# Design review: a minibinder for ribosomal protein bS16

The target is small ribosomal subunit protein bS16 from Chloroflexota.

Target sequence: MVRIRLRRTGLRHQPSYRIVVADIESPRDGKFLEIIGSYIPTTEPFSFEVKEDRVFEWMKNGALPSESVMKLFKSVGLLDRLERYKKGENLEVLLEEANKAYAERAAKIKA

Starting binder: SEEEERRLIRRVIRALVDRVFENARSWGIDEEEVRRNGRRAIRYWFDMILREEGSEALRRYREAIIEEAFRLAMERVREAAQ

Here is the predicted structure of the unmutated complex.
């Protein structure tokens, strides 16, 4: 069974996460199948990016996002784009929309 | 044909190697981490390809394909680190 989850990678007092795909049978010692994004909760707005084509492929193949990851996916519009993709919208167009949204979010982050 | 099977196998190996290398480069995954995790990742990705393609040649040579892709991926990662 495969999950999509957050893995902490930041310094003490500065939480930073990778969004990873990992086998549930894997030990918690850092094993993963793929890194697909990053998340920094302490910026304003929070920093977030993910490779949505990779998310769509893994979820099509049965990967289950954690509750925390699902909330993030919903908040950034990924779940809406996923439904549009399932209905036949062009993947390249959806990825361009996603990348633009991520870039706009990143540009708003206060120093 | 046997030539068509060889072309398919080579194409699949290249795709697997590229995915390992690009993920490593994109996220700063070093050689030791690729060594630790890469074979398992390749196995999962190959099985996804096999499920979609349904090729008997891919099924027949599964382990050989996975090992060759892992060997080539490690080689590319090492070369990029030099």

All structures and binding outcomes here are computed predictions, not laboratory measurements.

## Helix 2 and the surface around target Leu33

Adding p.Arg40Lys + p.Tyr44Gly to the starting binder should make binding far weaker. Binder Arg40 rests against target Leu33, while Tyr44 covers target Val2 and Leu33 and hydrogen-bonds to target Asp23. The candidate cannot be placed reliably. Losing the ring to a helix-loosening glycine is the likelier cause, though neither change is isolated.

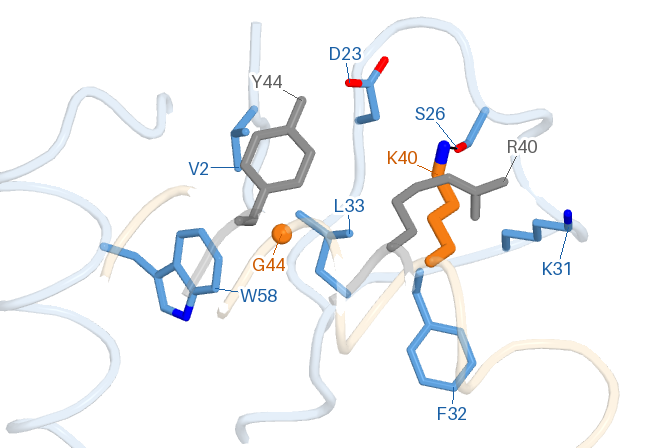
p.Arg40Lys + p.Tyr44Gly near target Val2, Asp23 and Leu33, with old side chains gray, new ones orange and target residues blue. The close-ups each come from a single predicted structure, whose polar contacts are dashed; only those that persist from model to model count as bonds in the text.

For the p.Asn23Ser + p.Ala41Glu candidate, predicted binding strength shrinks sharply. Binder Asn23 normally hydrogen-bonds to the backbone of target Ile35, and Ala41 sits against target Leu33. No dependable pose emerges, but serine may be too short for that bond, and glutamate may push a charge onto a nonpolar surface.

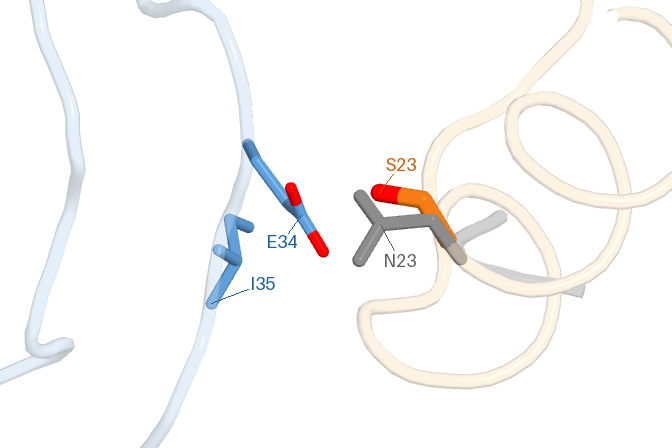
p.Asn23Ser, overlaid on the earlier pose, near target Glu34 and Ile35.

The binder carrying p.Ile29Gly + p.Ala41Leu + p.Trp45His + p.Glu52Asp is predicted to fall far behind the current lead, still the starting design. Its placement is uncertain. In the lead, the binder's loop residue Ile29 meets target Phe32 and Ile35, Trp45 lies against target Glu34 and Trp58, and Glu52 grazes target Lys60. Lost nonpolar surface could be responsible, as could crowding of target Leu33 by the new leucine.

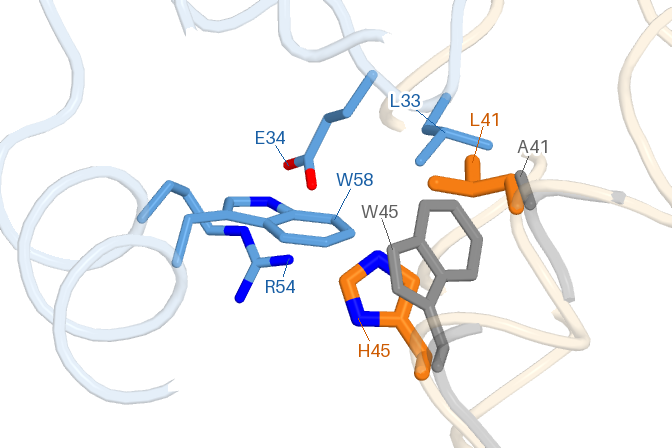
p.Ala41Leu + p.Trp45His, overlaid on the earlier pose, near target Leu33, Glu34 and Trp58.

Adding p.Arg40Asn should leave binding about the same. Binder Arg40 contacts target Leu33 but lies near the like-charged target Lys31, whereas asparagine only brushes them. Elsewhere, binder Asn23 and Trp27 gain packing, while Arg19 loses its salt bridge to target Glu57 and Tyr44 its bond to target Asp23. These effects may cancel, and the change is not kept.

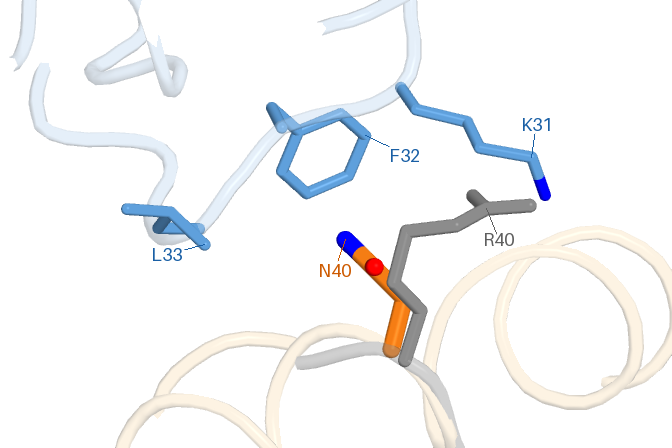
p.Arg40Asn near target Lys31, Phe32 and Leu33, with the old binder overlaid on the new pose.

With p.Tyr44Trp, modelled binding strength drops, and the binder has no reliable placement. Tryptophan is aromatic but bulkier than tyrosine and lacks its hydroxyl. The site by target Val2 and Leu33 therefore seems to need more than an aromatic ring: perhaps tyrosine's shape, perhaps its ability to bond to target Asp23.

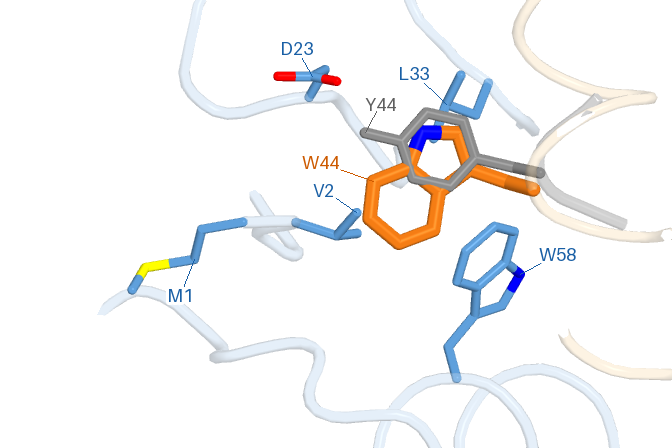
p.Tyr44Trp among target Val2, Asp23, Leu33 and Trp58.

## Helix 1 and the interface margins

The candidate with p.Ala15Glu + p.Trp27Tyr + p.Trp45Leu + p.Ala73Leu is expected to underperform the current lead by a wide margin. Neither binder alanine has a steady target partner, whereas Trp27 spans target Ile35, Ile36, Gly37 and Lys51 and bonds to the Ile35 backbone. Taking binder Trp45 away from target Trp58 is one plausible cost, but four changes and an unresolved pose leave the cause open.

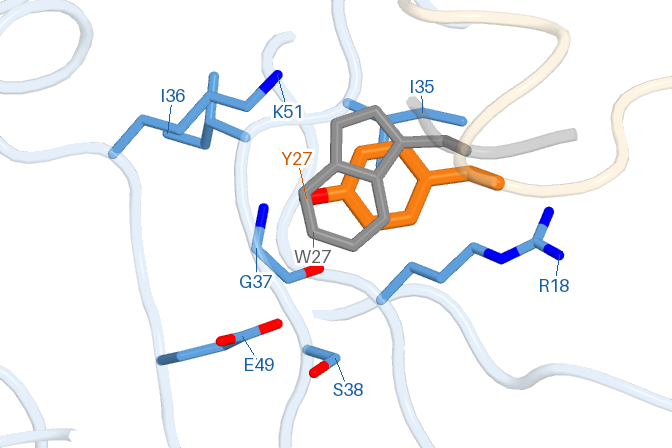
p.Trp27Tyr beside target Arg18, Ile35, Gly37 and Lys51.

Adding p.Arg36Ala should make binding tighter, and this candidate becomes the current lead. Binder Arg36, on helix 2, makes no lasting target contact, and alanine merely skims target Lys31. Alanine favors helices and removes a positive charge near that lysine, but the contacts themselves do not explain the gain.

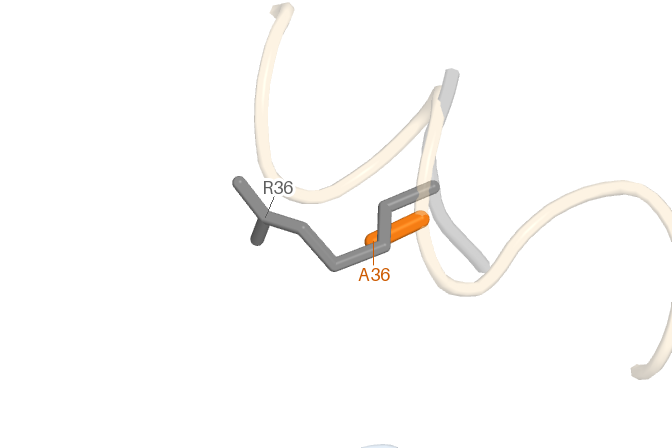
p.Arg36Ala, with no target residue near enough to draw.

For p.Arg7Glu, computed binding strength falls steeply. Neither side chain at this helix 1 position engages the target. Farther away, binder Trp27 gains packing, but Trp45 and Arg51 lose hydrogen bonds to target Glu34 and Asn61 respectively, and Met48 leaves target Glu57. The charge reversal may act indirectly, by altering how helix 2 sits.

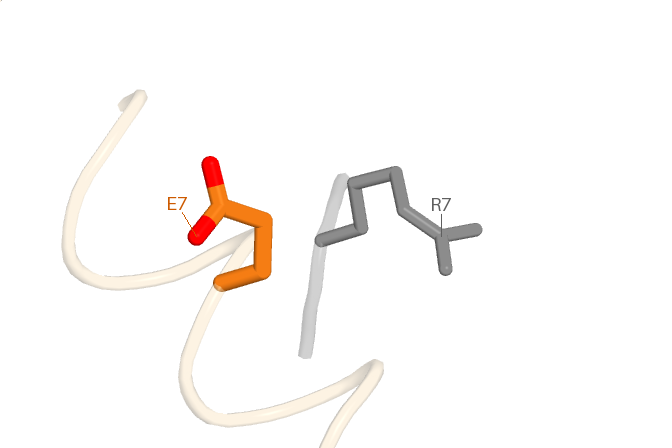
p.Arg7Glu, with no target residue within drawing range.

Carrying p.Ser26Asp + p.Trp27Tyr + p.Ile29Leu + p.Ala81Glu, the binder is predicted to outperform the current lead, and all four changes are kept. Binder Asp26 forms a salt bridge with target Lys51, where serine had no steady partner. Binder Tyr27 touches less of the target than tryptophan did, and bonds to the backbone of target Gly37 instead of Ile35. Binder Leu29 retains target Phe32 and Ile35, while Glu81 stays out of the interface. The salt bridge is an appealing explanation, but is never tested alone.

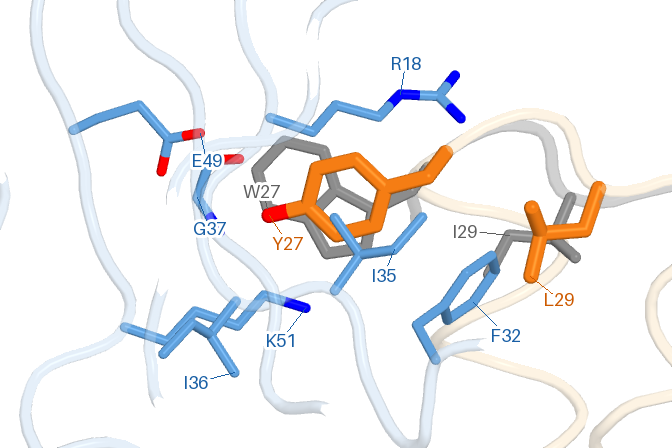
p.Trp27Tyr + p.Ile29Leu beside target Phe32, Ile35, Gly37 and Lys51.

Adding p.Arg39Lys + p.Glu53Lys should make little difference to binding, so the lead stands. Both helix 2 positions lack steady target contacts before and after, which may be why even a charge reversal is tolerated here.

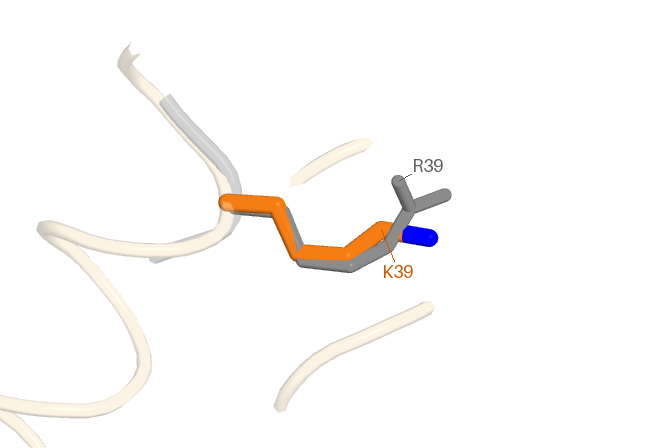
p.Arg39Lys, with no target residue close enough to appear.

## Along the target from Lys31 to Gly37

For p.Ala36Tyr + p.Asn37Phe, predicted binding strength shrinks greatly. Binder Tyr36 settles against target Lys31, and binder position 37 shifts from that lysine to target Phe32. Meanwhile, binder Tyr44 loses contact with target Trp58, and Trp45 its hydrogen bond to target Glu34. The added rings may buy local packing at the expense of the fit farther along helix 2.

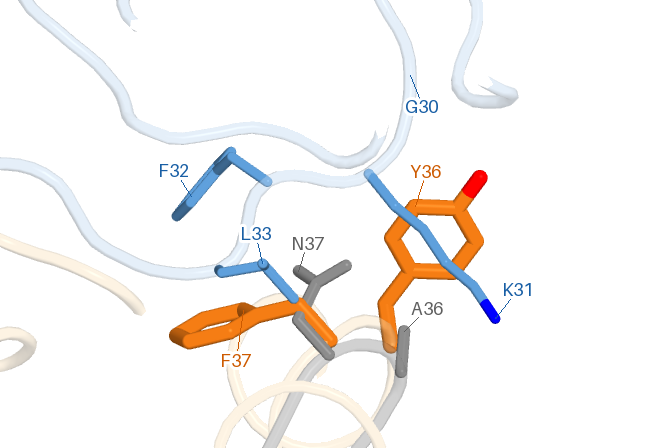
p.Ala36Tyr + p.Asn37Phe by target Lys31, Phe32 and Leu33.

The binder with p.Tyr27Arg + p.Arg40Gln + p.Ala41Asn + p.Glu52Asp is modelled as binding far less well than the current lead, and finds no convincing pose. Arginine replaces a ring lying on target Ile35 and Gly37, and asparagine puts a polar group where binder Ala41 meets target Leu33. Either could spoil the packing, although the other two changes may contribute.

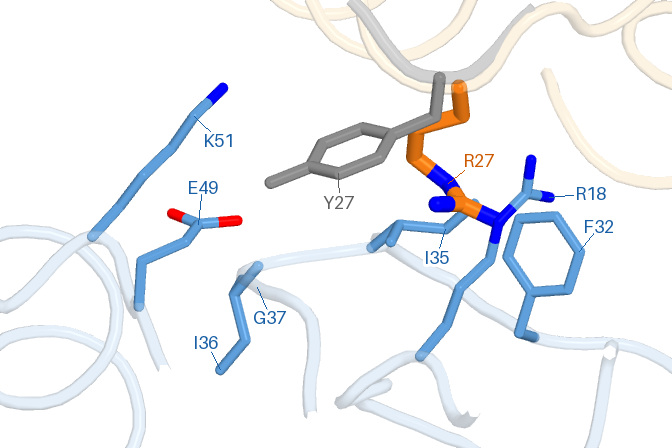
p.Tyr27Arg, overlaid on the earlier pose, near target Arg18, Ile35, Gly37 and Lys51.

Adding p.Tyr27Val + p.Arg51Tyr should make binding much weaker. The pose is uncertain, but valine probably cannot reach across target Ile35, Gly37 and Lys51, and its side chain cannot hydrogen-bond. Binder Arg51's bond to target Asn61 is also at risk, so the loss cannot be assigned to one change.

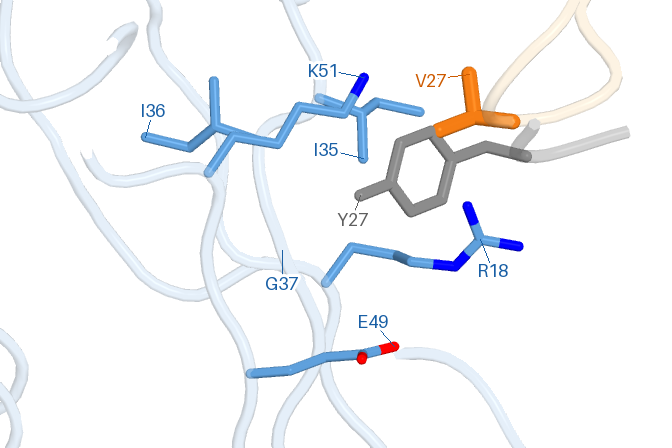
p.Tyr27Val beside target Ile35, Gly37 and Lys51.

With p.Leu29Ile + p.Gly38Ala, expected binding strength grows, and both changes join the current lead. The restored binder Ile29 touches target Phe32 and Ile35 just as leucine did, and Ala38 has no steady target partner. The gains appear nearby: binder Tyr27 adds packing against target Arg18 and a hydrogen bond to target Glu49, and binder Glu33 meets target Phe32. Alanine may stiffen helix 2, or isoleucine may reposition the loop.

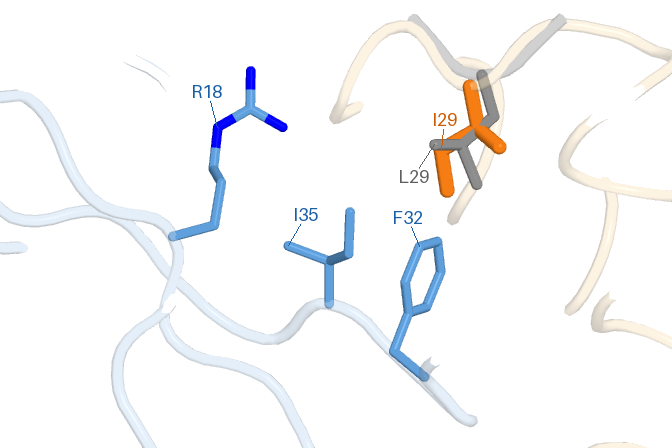
p.Leu29Ile beside target Arg18, Phe32 and Ile35.

The p.Tyr27Phe + p.Ala36Asp candidate is predicted to trail the current lead badly. Phenylalanine stays against target Ile35, Gly37 and Lys51 but, lacking the hydroxyl, loses the bonds to target Glu49 and the Gly37 backbone. Binder Arg19 also loses its salt bridge to target Glu57. Binder Asp36, like alanine, only grazes target Lys31, so the hydroxyl is the stronger suspect, though unproven.

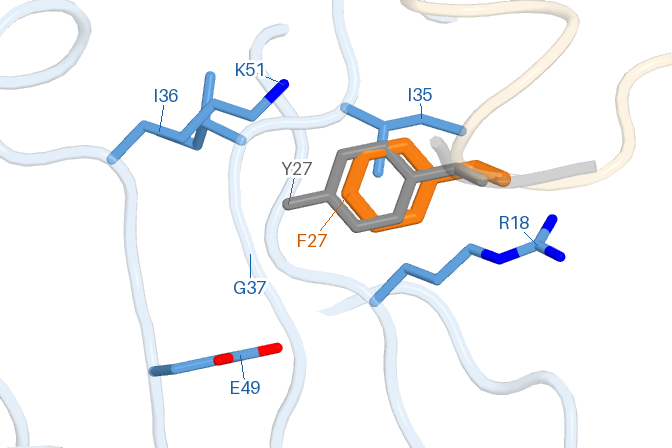
p.Tyr27Phe near target Ile35, Gly37, Glu49 and Lys51.

Adding p.Arg19Lys + p.Asn23His should make binding far weaker. In the lead, binder Arg19 lies along target Arg54 and pairs with target Glu57, while Asn23 bonds to the backbone of target Ile35. The candidate has no trustworthy pose. Lysine keeps the charge and histidine can hydrogen-bond, so reach and geometry may matter at one or both positions.

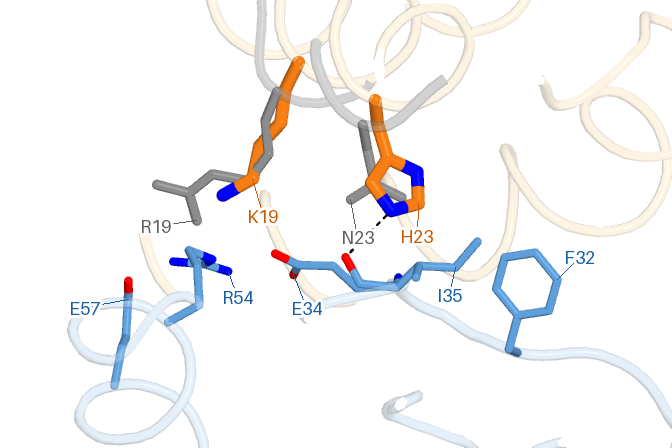
p.Arg19Lys + p.Asn23His near target Ile35, Arg54 and Glu57.

## The interface as a whole

The best design overall carries p.Ser26Asp + p.Trp27Tyr + p.Arg36Ala + p.Gly38Ala + p.Ala81Glu. It is predicted to bind far better than the starting binder, with a confidently modelled interface.

Final binder: SEEEERRLIRRVIRALVDRVFENARDYGIDEEEVRANARRAIRYWFDMILREEGSEALRRYREAIIEEAFRLAMERVREAEQ

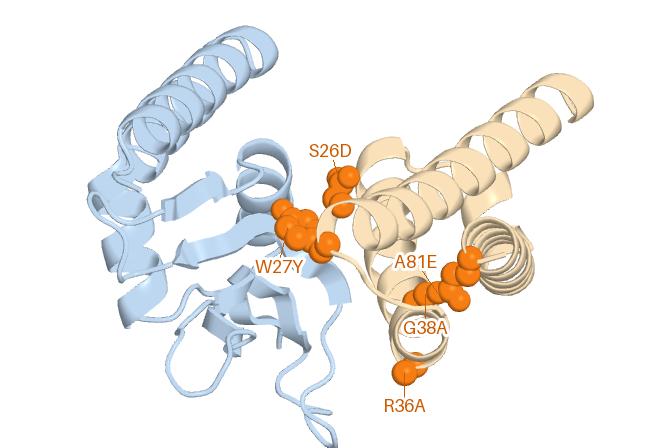
The final complex, with the target pale blue, the binder pale orange and side chains that differ from the start as orange spheres.

On binder helix 1 and the following loop, the predictions favor a hydrogen-bonding aromatic at position 27, with tyrosine reaching target Gly37 and Glu49, and a branched nonpolar residue at 29 against target Phe32 and Ile35. The best design surrounds these with Asn23 for the backbone of target Ile35, Arg19 for target Glu57 and Asp26 for target Lys51.

On binder helix 2, they favor a small Ala41 against target Leu33, Tyr44 by target Val2 and Asp23, and Trp45 and Met48 against target Trp58. Binder Arg51 and Glu52 add polar links to target Asn61 and Lys60. Binder Arg40 ends up paired with target Asp23, although the starting design tolerates asparagine there. Alanine is favored at binder position 36, and possibly at 38.

The predictions argue against tryptophan at binder position 44 and glutamate at 7, even though the latter lies outside the interface. Less certainly, because these changes come in groups, they also discourage shrinking the binder's Tyr44 or Trp45, enlarging Ala41, replacing Arg19 and Asn23, placing rings at 36 and 37, or giving up the ring or hydroxyl of Tyr27.